# Mutating a nanobody against a fimbrial protein

The target is a fimbrial protein from Enterobacterales: MKLNKALLAVAITLGMTAAANAADTGVFSFNGTVVDTPCSITPGSLDQDFDFGTLAQAALIDGGRSAPVMNTLTLANCVAGTSSTAHFTFTGPVGHTATVFDTGVKNVGIELKMDGNVVRPNTAADHTLRNGPNTLNFEAVAVGSADNAVDPVGLGNLNAIANLSITYS

The starting binder is a nanobody (VHH) of 116 residues: QVQLQESGGGLVQAGGSLRLSCAASGNISSINQMGWYRQAPGKEREFVAGILGDWTLYADSVKGRFTISRDNAKNTVYLQMNSLKPEDTAVYYCAARLRGGSGYYWGQGTQVTVSS

Here is the predicted structure of the unmutated complex.
């Protein structure tokens, strides 16, 4: 990283003076980005938080599963024309099996489902676009190793991160 | 902030039916997910059914026998339990998860006892 971005930083603050009498003035700002994708994305709508609270180790032993945490994600204003498929890739460390994300807790992984289908880490999961809003249902569970005597389930803070990338074709 | 009150539990014969209700009050506009959990004596609390918007989800052990539903006008979530079995005997808890928040709000629970 380069130190002290020169510029690096130029902060321009506009003056606040009223140049004329008896005028009330204000500024309307209109911000956004126009992109070449079939759907509009609401800022922040792609960021999802799955909070499992406190999980008992005993509930995860020998393939035990937590209660599911449910979230939805909506792709807005989709136009299903030349691009009819959204490819969802969740990139992150692979957990104790090929179908779960690593959590940092020994032999505990996160199984993610999109519309009922398991999403494998680093592997695209497809959604067929329709015109208008497209809502996808995400279910996540914490899953322990199948054999606790061989692969003991650990303790600690459960933290898993998957970076979502959506591409269209 | 959110209060949950269960009702409708009781004693029922195997093969019978019960309908549980969970009324929500307080800051209900922030509720994201509602659901039912159960805890049998000596066991961990387990998920039974969940509802988010129009999407419903069931534990495998109850799928096809139990139905979760809601009445938005009454801020009430229901669990229709059909074809009850002795292994369904438990305290049933209503739960709500807030939008963007951590943790769950829980009701006090209602006992369901299924006699053979």
């Amino acid at each position: 990283m380069k130190l002290n971005k020169a510029l690096l930083a130029v902060a321009i603050t506009l003056g606040m003076t009223a140049a004329a009498n008896a005028a009330d003035t204000g500024v309307f700002s209109f911000n956004g980005t126009v992109v070449d994708t079939p759907c509009s994305i609401t800022p922040g709508s792609l960021d999802q938080d799955f909070d499992f609270g406190t999980l008992a180790q005993a509930a995860l032993i020998d393939g035990g599963r937590s209660a599911p945490v449910m979230n939805t994600l909506t792709l807005a204003n989709c136009v299903a024309g030349t691009s009819s498929t959204a490819h969802f890739t969740f990139t992150g460390p692979v957990g104790h099996t090929a179908t779960v994300f690593d959590t940092g807790v020994k032999n505990v992984g996160i199984e993610l489902k999109m519309d009922g289908n398991v999403v494998r880490p680093n592997t695209a999961a497809d959604h067929t676009l329709r015109n208008g809003p497209n809502t996808l249902n995400f279910e996540a569970v914490a899953v322990g190793s199948a054999d606790n005597a061989v692969d003991p389930v650990g303790l600690g803070n459960l933290n898993a991160i998957a970076n979502l990338s959506i591409t269209y074709s | 902030q959110v209060q949950l009150q269960e009702s409708g539990g009781g004693l029922v014969q195997a093969g019978g039916s019960l309908r549980l209700s969970c009324a929500a009050s307080g800051n209900i506009s922030s509720i994201n997910q509602m659901g039912w959990y159960r805890q049998a004596p000596g066991k961990e609390r387990e998920f039974v059914a969940g509802i988010l918007g129009d999407w419903t989800l069931y534990a495998d052990s109850v799928k096809g026998r139990f139905t979760i539903s809601r009445d938005n006008a009454k801020n009430t979530v229901y669990l229709q339990m059909n074809s009850l079995k002795p292994e369904d005997t438990a305290v049933y808890y209503c739960a709500a998860r807030l939008r963007g928040g951590s943790g769950y709000y829980w009701g006090q629970g209602t006992q369901v006892t299924v006699s053979s």

The site spans the target's strand residues Val69 to Thr72 and Asn137 to Glu139, with loop residues including Asp49, Asp51, Ala67 and Pro68. At the start, the binder's CDR1 and CDR2 loops gather around target Met70, its framework meets target Ala67 and Pro68, and CDR3 reaches the aspartates.

Every structure and binding outcome here comes from prediction, and nothing has been measured. Numbering is sequential along each chain and follows no antibody scheme. Each variant carries mutations in the binder and is compared with the template, the best design so far.

## CDR3 and the target's aspartates

Q: Judge the variant with lysine in place of Arg97 and phenylalanine in place of Gly103: does predicted binding drop?

A: Yes, it drops steeply. In the template, Arg97 hydrogen-bonds to target Asn71 and the backbone of target Asp49 and Met70, while Gly103 grazes target Asp51. The variant cannot be placed reliably on the target. Lysine lacks arginine's broad, bridging guanidinium group, and phenylalanine may crowd the loop, but either mutation could be responsible.

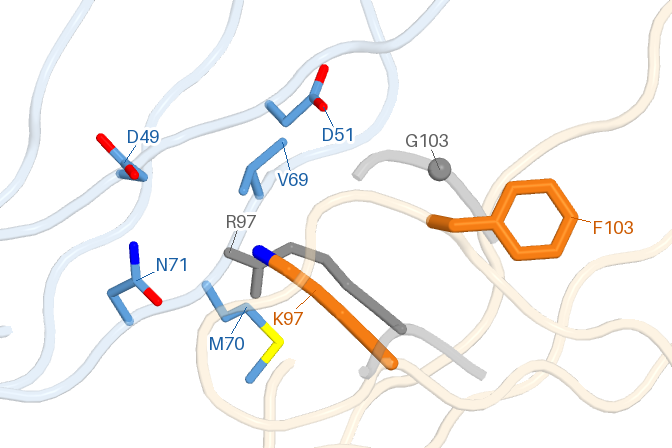
Lysine in place of Arg97 and phenylalanine in place of Gly103, with old side chains gray, new ones orange, and target Asp49, Asp51, Met70 and Asn71 blue. Each close-up shows one of several predicted models, with close polar atoms joined by dashes; the discussion ignores those that don't recur across predictions.

Q: How does lysine in place of Ser102 look for binding?

A: Promising: predicted binding improves, and this variant becomes the template. Like serine, lysine only brushes target Asp51. New hydrogen bonds appear elsewhere: binder Asn32 to target Asn71, binder Gln33 to the backbone of target Pro68, and the backbone of binder Gly101 to target Asp49. A positive charge may suit this acidic patch, although the lysine forms no salt bridge.

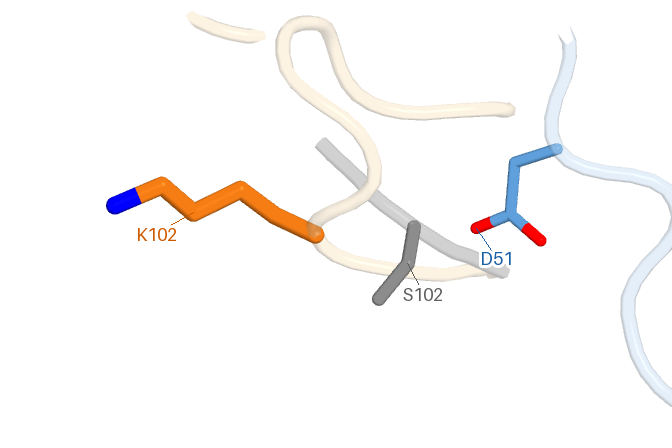
Lysine in place of Ser102, shown with target Asp51.

Q: Does tryptophan in place of Tyr104 leave binding intact?

A: Yes, and it is predicted to improve it, so Trp104 joins Lys102 in the template. Both aromatic residues lie against target Asp51 and hydrogen-bond to its backbone. Tryptophan gives up tyrosine's packing with target Phe52 and Gly53, so the contacts do not explain the gain.

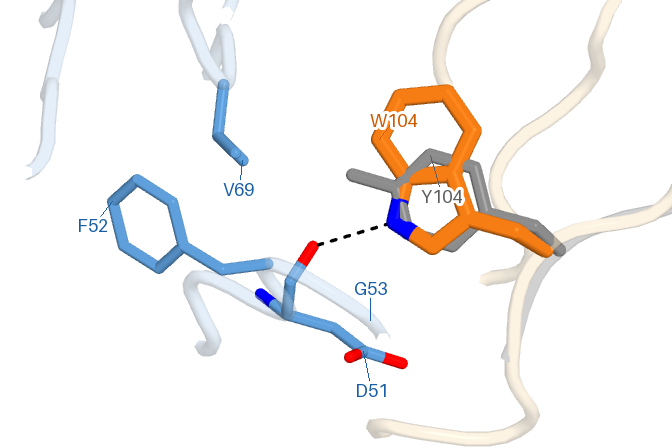
Tryptophan in place of Tyr104, with target Asp51, Phe52, Gly53 and Val69.

Q: What happens to affinity with lysine in place of Trp104?

A: Predicted affinity falls sharply. Tryptophan supplies packing and a hydrogen bond at target Asp51, whereas the lysine variant has no dependable bound arrangement. A nearby aspartate does not guarantee that a positive charge will help, and this position seems to need a broad ring.

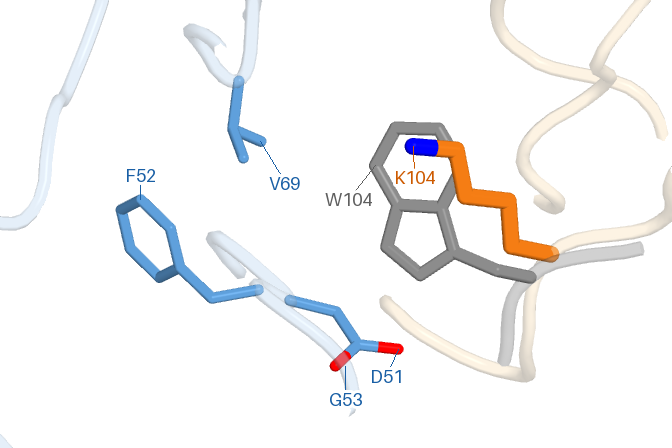
Lysine in place of Trp104, with target Asp51, Phe52, Gly53 and Val69.

## The loops around target Met70 and Asn71

Q: Judge the variant with phenylalanine in place of Leu52 and leucine in place of Gly103: does modelled binding drop?

A: Yes, by a wide margin. In the template, Leu52 rests against target Met70 and Asn71, and the Gly103 backbone hydrogen-bonds to target Asp51. No convincing complex emerges for the variant. Both mutations add bulk, so crowding is plausible at either position.

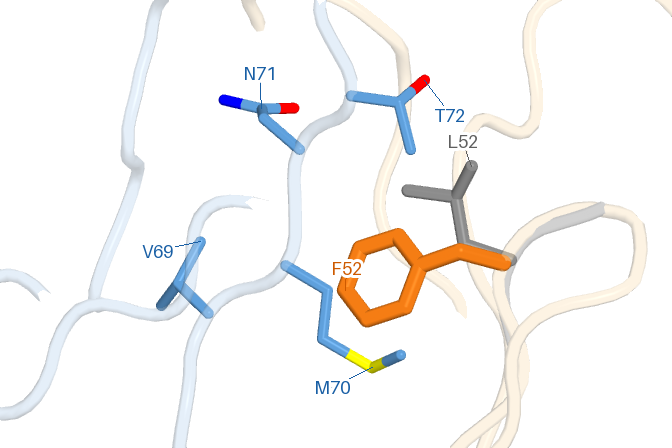
Phenylalanine in place of Leu52, overlaid on the template's pose, with target Val69 to Thr72.

Q: How does lysine in place of Asn32 look for binding?

A: Unremarkable, with predicted binding about the same, and the template keeps Asn32. Asparagine's hydrogen bond to target Asn71 gives way to glancing contact with target Gln48 and Asn71. That bond appears to be dispensable.

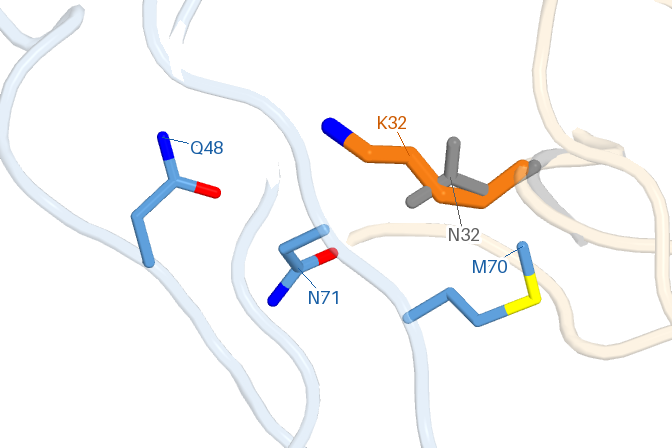
Lysine in place of Asn32, with target Gln48, Met70 and Asn71.

Q: Do glutamate in place of Trp55 and lysine in place of Gly101 leave binding intact?

A: No, they severely impair predicted binding. Trp55 covers target Met70, Thr72 and Asn137 to Glu139, and the Gly101 backbone bonds to target Asp49. The variant's position on the target is uncertain. Glutamate removes a wide aromatic surface and may repel target Glu139, while losing glycine may strain CDR3. These effects cannot be separated here.

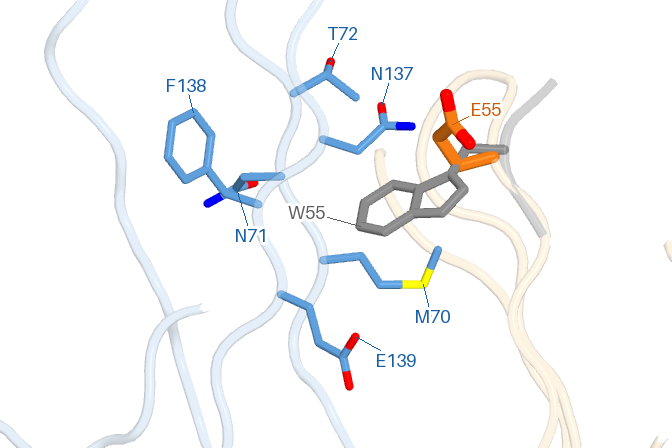
Glutamate in place of Trp55, overlaid on the template's pose, with target Met70 to Thr72 and Asn137 to Glu139.

## CDR3 and the target's backbone

Q: What happens to affinity with threonine in place of Arg97?

A: Computed affinity falls a long way. Arginine links target Asp49, Met70 and Asn71 through hydrogen bonds and lies against target Asp51 and Val69. Threonine keeps no consistent contact, probably because it is too short. Binder Gly101 also loses its bond to target Asp49, and a new bond from binder Asn32 to the backbone of target Met70 does not compensate.

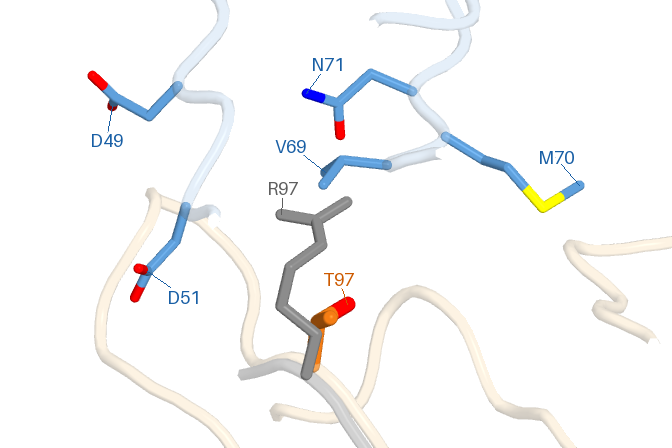
Threonine in place of Arg97, with target Asp49, Asp51 and Val69 to Asn71.

Q: Judge the variant with leucine in place of Trp104: does predicted binding drop?

A: Yes, it drops heavily. Leucine fails to keep tryptophan's hold on target Asp51. Binder Arg97 trades its bond to the backbone of target Asp49 for one to that of Asp51, where it loses its packing, and binder Gln33 loses its bond to target Pro68. With leucine and lysine both faring badly, an aromatic ring may be what keeps the surrounding interface aligned.

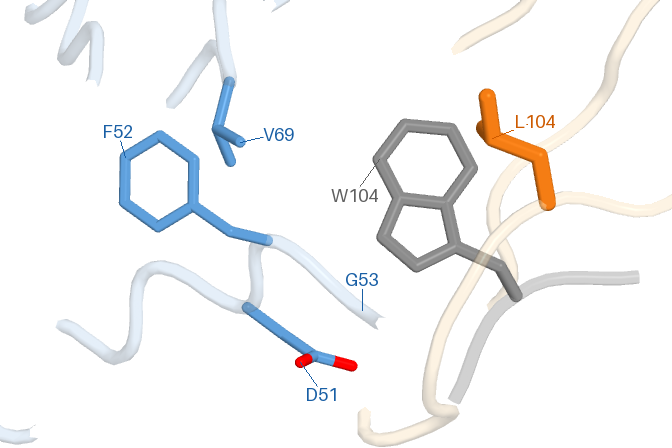
Leucine in place of Trp104, with target Asp51, Phe52, Gly53 and Val69.

Q: How does tyrosine in place of Arg97 look for binding?

A: Poor; modelled binding deteriorates, though less than with threonine. Tyrosine still lies against target Asp51 and Val69 and bonds to the target backbone at Asp49 and Asp51. However, the bonds to target Met70 and Asn71 disappear, as do those from binder Gly101 and Gly103 to the aspartates. A large side chain seems to do only part of arginine's job of bridging loop and strand.

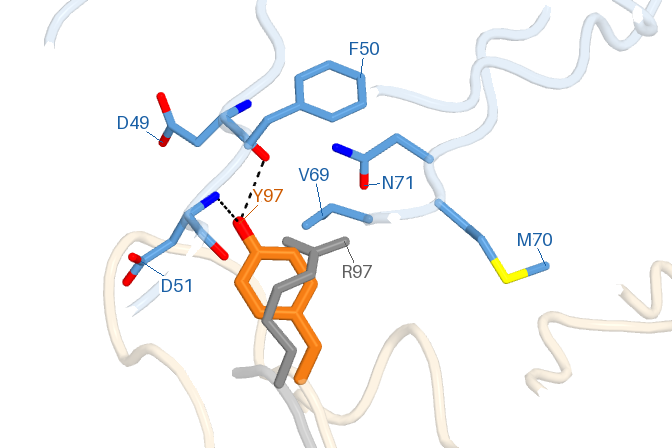
Tyrosine in place of Arg97, with target Asp49 to Asp51 and Val69 to Asn71.

Q: Does threonine in place of Gly103 leave binding intact?

A: No, it impairs predicted binding. The backbone at this position still bonds to target Asp51, but binder Gly101 loses its bond to target Asp49. Glycine allows backbone angles that branched threonine resists, so the loop may change shape. This fits the earlier paired mutations that replace Gly103, without proving why they lose.

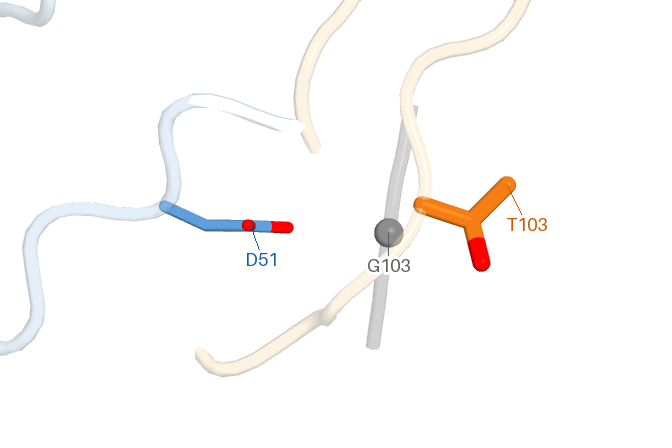
Threonine in place of Gly103, with target Asp51.

## CDR2 on the target's strands, and the edge of CDR3

Q: What happens to affinity with leucine in place of Ile51 and glycine in place of Leu57?

A: Expected affinity falls greatly. Binder Ile51 only skims target Met70, whereas Leu57 nestles against target Pro68, Met70 and Glu139. The variant yields no trustworthy placement. Removing the Leu57 side chain is the more obvious suspect, but neither mutation is tested alone.

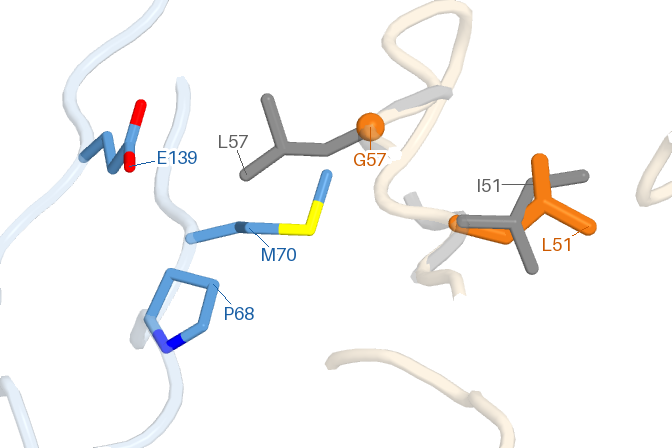
Glycine in place of Leu57 and leucine in place of Ile51, overlaid on the template's pose, with target Pro68, Met70 and Glu139.

Q: Judge the variant with aspartate in place of Gly50: does computed binding drop?

A: Yes, drastically. Glycine hardly reaches target Met70, while aspartate presses against it. The added contact probably carries a cost, because a carboxylate must shed water to sit against a nonpolar methionine, which offers no opposite charge in return.

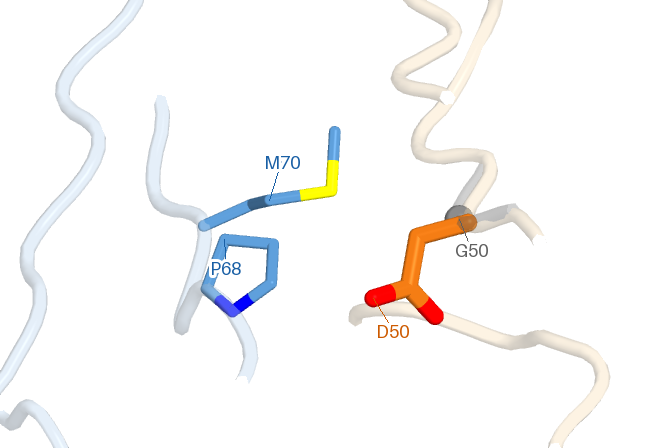
Aspartate in place of Gly50, with target Pro68 and Met70.

Q: How do alanine in place of Leu52 and phenylalanine in place of Trp55 look for binding?

A: Promising: predicted binding improves, and both mutations enter the template. Ala52 keeps contact with target Met70 but leaves Asn71. Phe55 keeps target Met70, Thr72, Asn137 and Glu139 but leaves Phe138. Elsewhere, target Asp49 gains a salt bridge with binder Arg97 and a hydrogen bond with the backbone of binder Gly100, while binder Tyr37 parts from target Ala67. Smaller CDR2 side chains may let CDR3 settle more favorably, though neither mutation can take the credit alone.

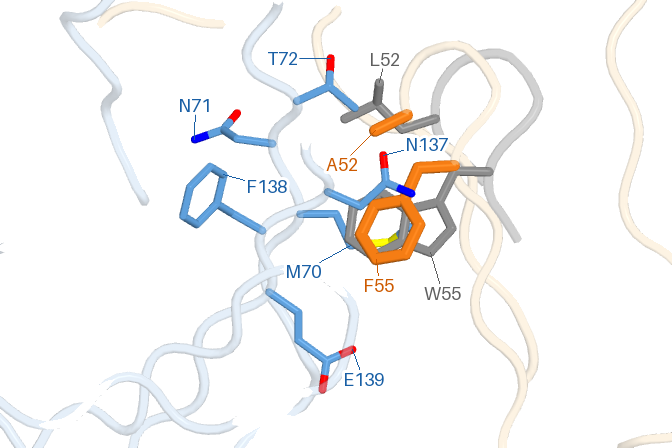
Phenylalanine in place of Trp55 and alanine in place of Leu52, with target Met70 to Thr72 and Asn137 to Glu139.

Q: Does histidine in place of Ala52 leave binding intact?

A: No, it weakens modelled binding. Histidine extends beyond target Met70 to Asn71 and Thr72, and binder Asn32 loses its bond to target Asn71. Since that bond appears dispensable, a likelier explanation is that a larger, more polar ring fits this spot less well.

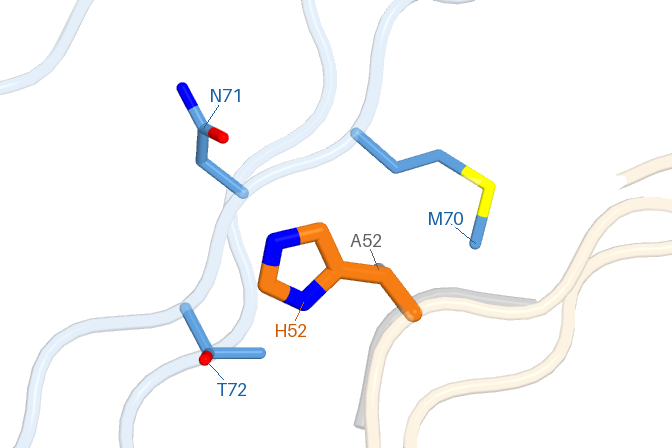
Histidine in place of Ala52, with target Met70, Asn71 and Thr72.

Q: What happens to affinity with lysine in place of Leu98?

A: Predicted affinity holds roughly steady, and Leu98 stays. Either side chain makes only faint contact with target Asp49, suggesting a peripheral position where added charge brings little.

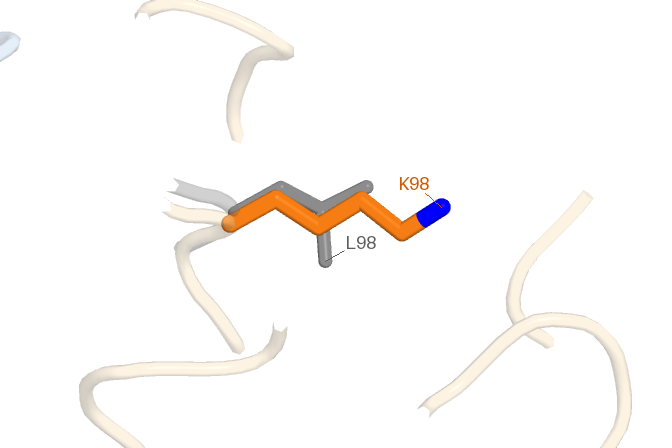
Lysine in place of Leu98, with no target residue near enough to draw.

Q: Judge the variant with leucine in place of Phe55 and tyrosine in place of Thr56: does predicted binding drop?

A: Yes, it drops steeply. In the template, Phe55 spans target Met70, Thr72, Asn137 and Glu139, while Thr56 just grazes Met70. The variant has no well-defined binding mode. Losing the ring at binder position 55 may be the cause, but the bulky new tyrosine could also interfere.

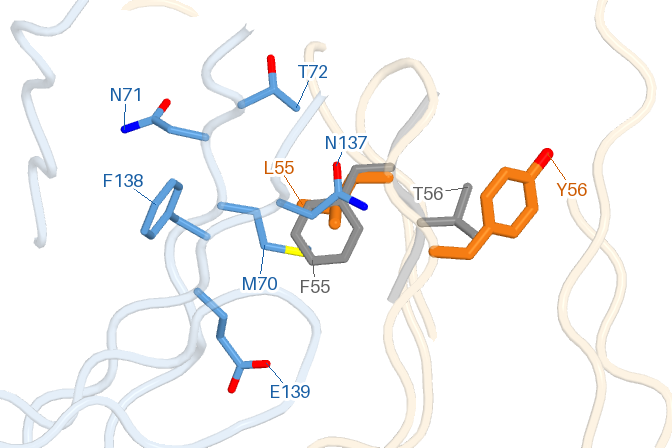
Leucine in place of Phe55 and tyrosine in place of Thr56, with target Met70 to Thr72 and Asn137 to Glu139.

## The whole interface

The best design carries alanine in place of Leu52, phenylalanine in place of Trp55, lysine in place of Ser102 and tryptophan in place of Tyr104. It is predicted to bind far better than the starting nanobody, and its interface is modelled with confidence.

Its sequence is: QVQLQESGGGLVQAGGSLRLSCAASGNISSINQMGWYRQAPGKEREFVAGIAGDFTLYADSVKGRFTISRDNAKNTVYLQMNSLKPEDTAVYYCAARLRGGKGWYWGQGTQVTVSS

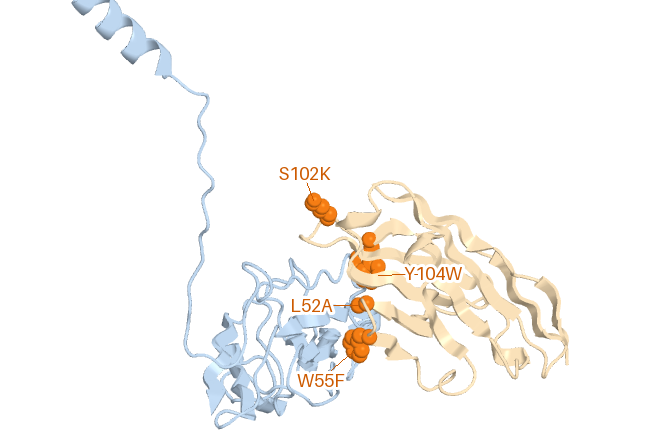
The final complex, with the target pale blue, the binder pale orange and side chains that differ from the start as orange spheres.

Along the target's Asp49 and Asp51, the predictions favor a CDR3 with arginine at 97, bridging to target Met70 and Asn71, and an aromatic residue at 104, preferably tryptophan. They prefer lysine to serine at binder position 102. Binder glycines 100, 101 and 103 supply backbone hydrogen bonds, although only Gly103 is tested alone.

Around target Met70, they favor a compact, nonpolar CDR2 surface: glycine at 50, alanine at 52 paired with phenylalanine at 55, and probably leucine at 57. Binder Gln33 bonds to the target backbone and Phe47 covers target Ala67 and Pro68, but neither is varied. Binder positions 32 and 98 accept lysine with little predicted effect.

The predictions argue against replacing the binder's Arg97 or Gly103, removing the ring at 104, or putting aspartate at 50 or histidine at 52. Less certainly, they also disfavor stripping away the side-chain packing at 55 and 57.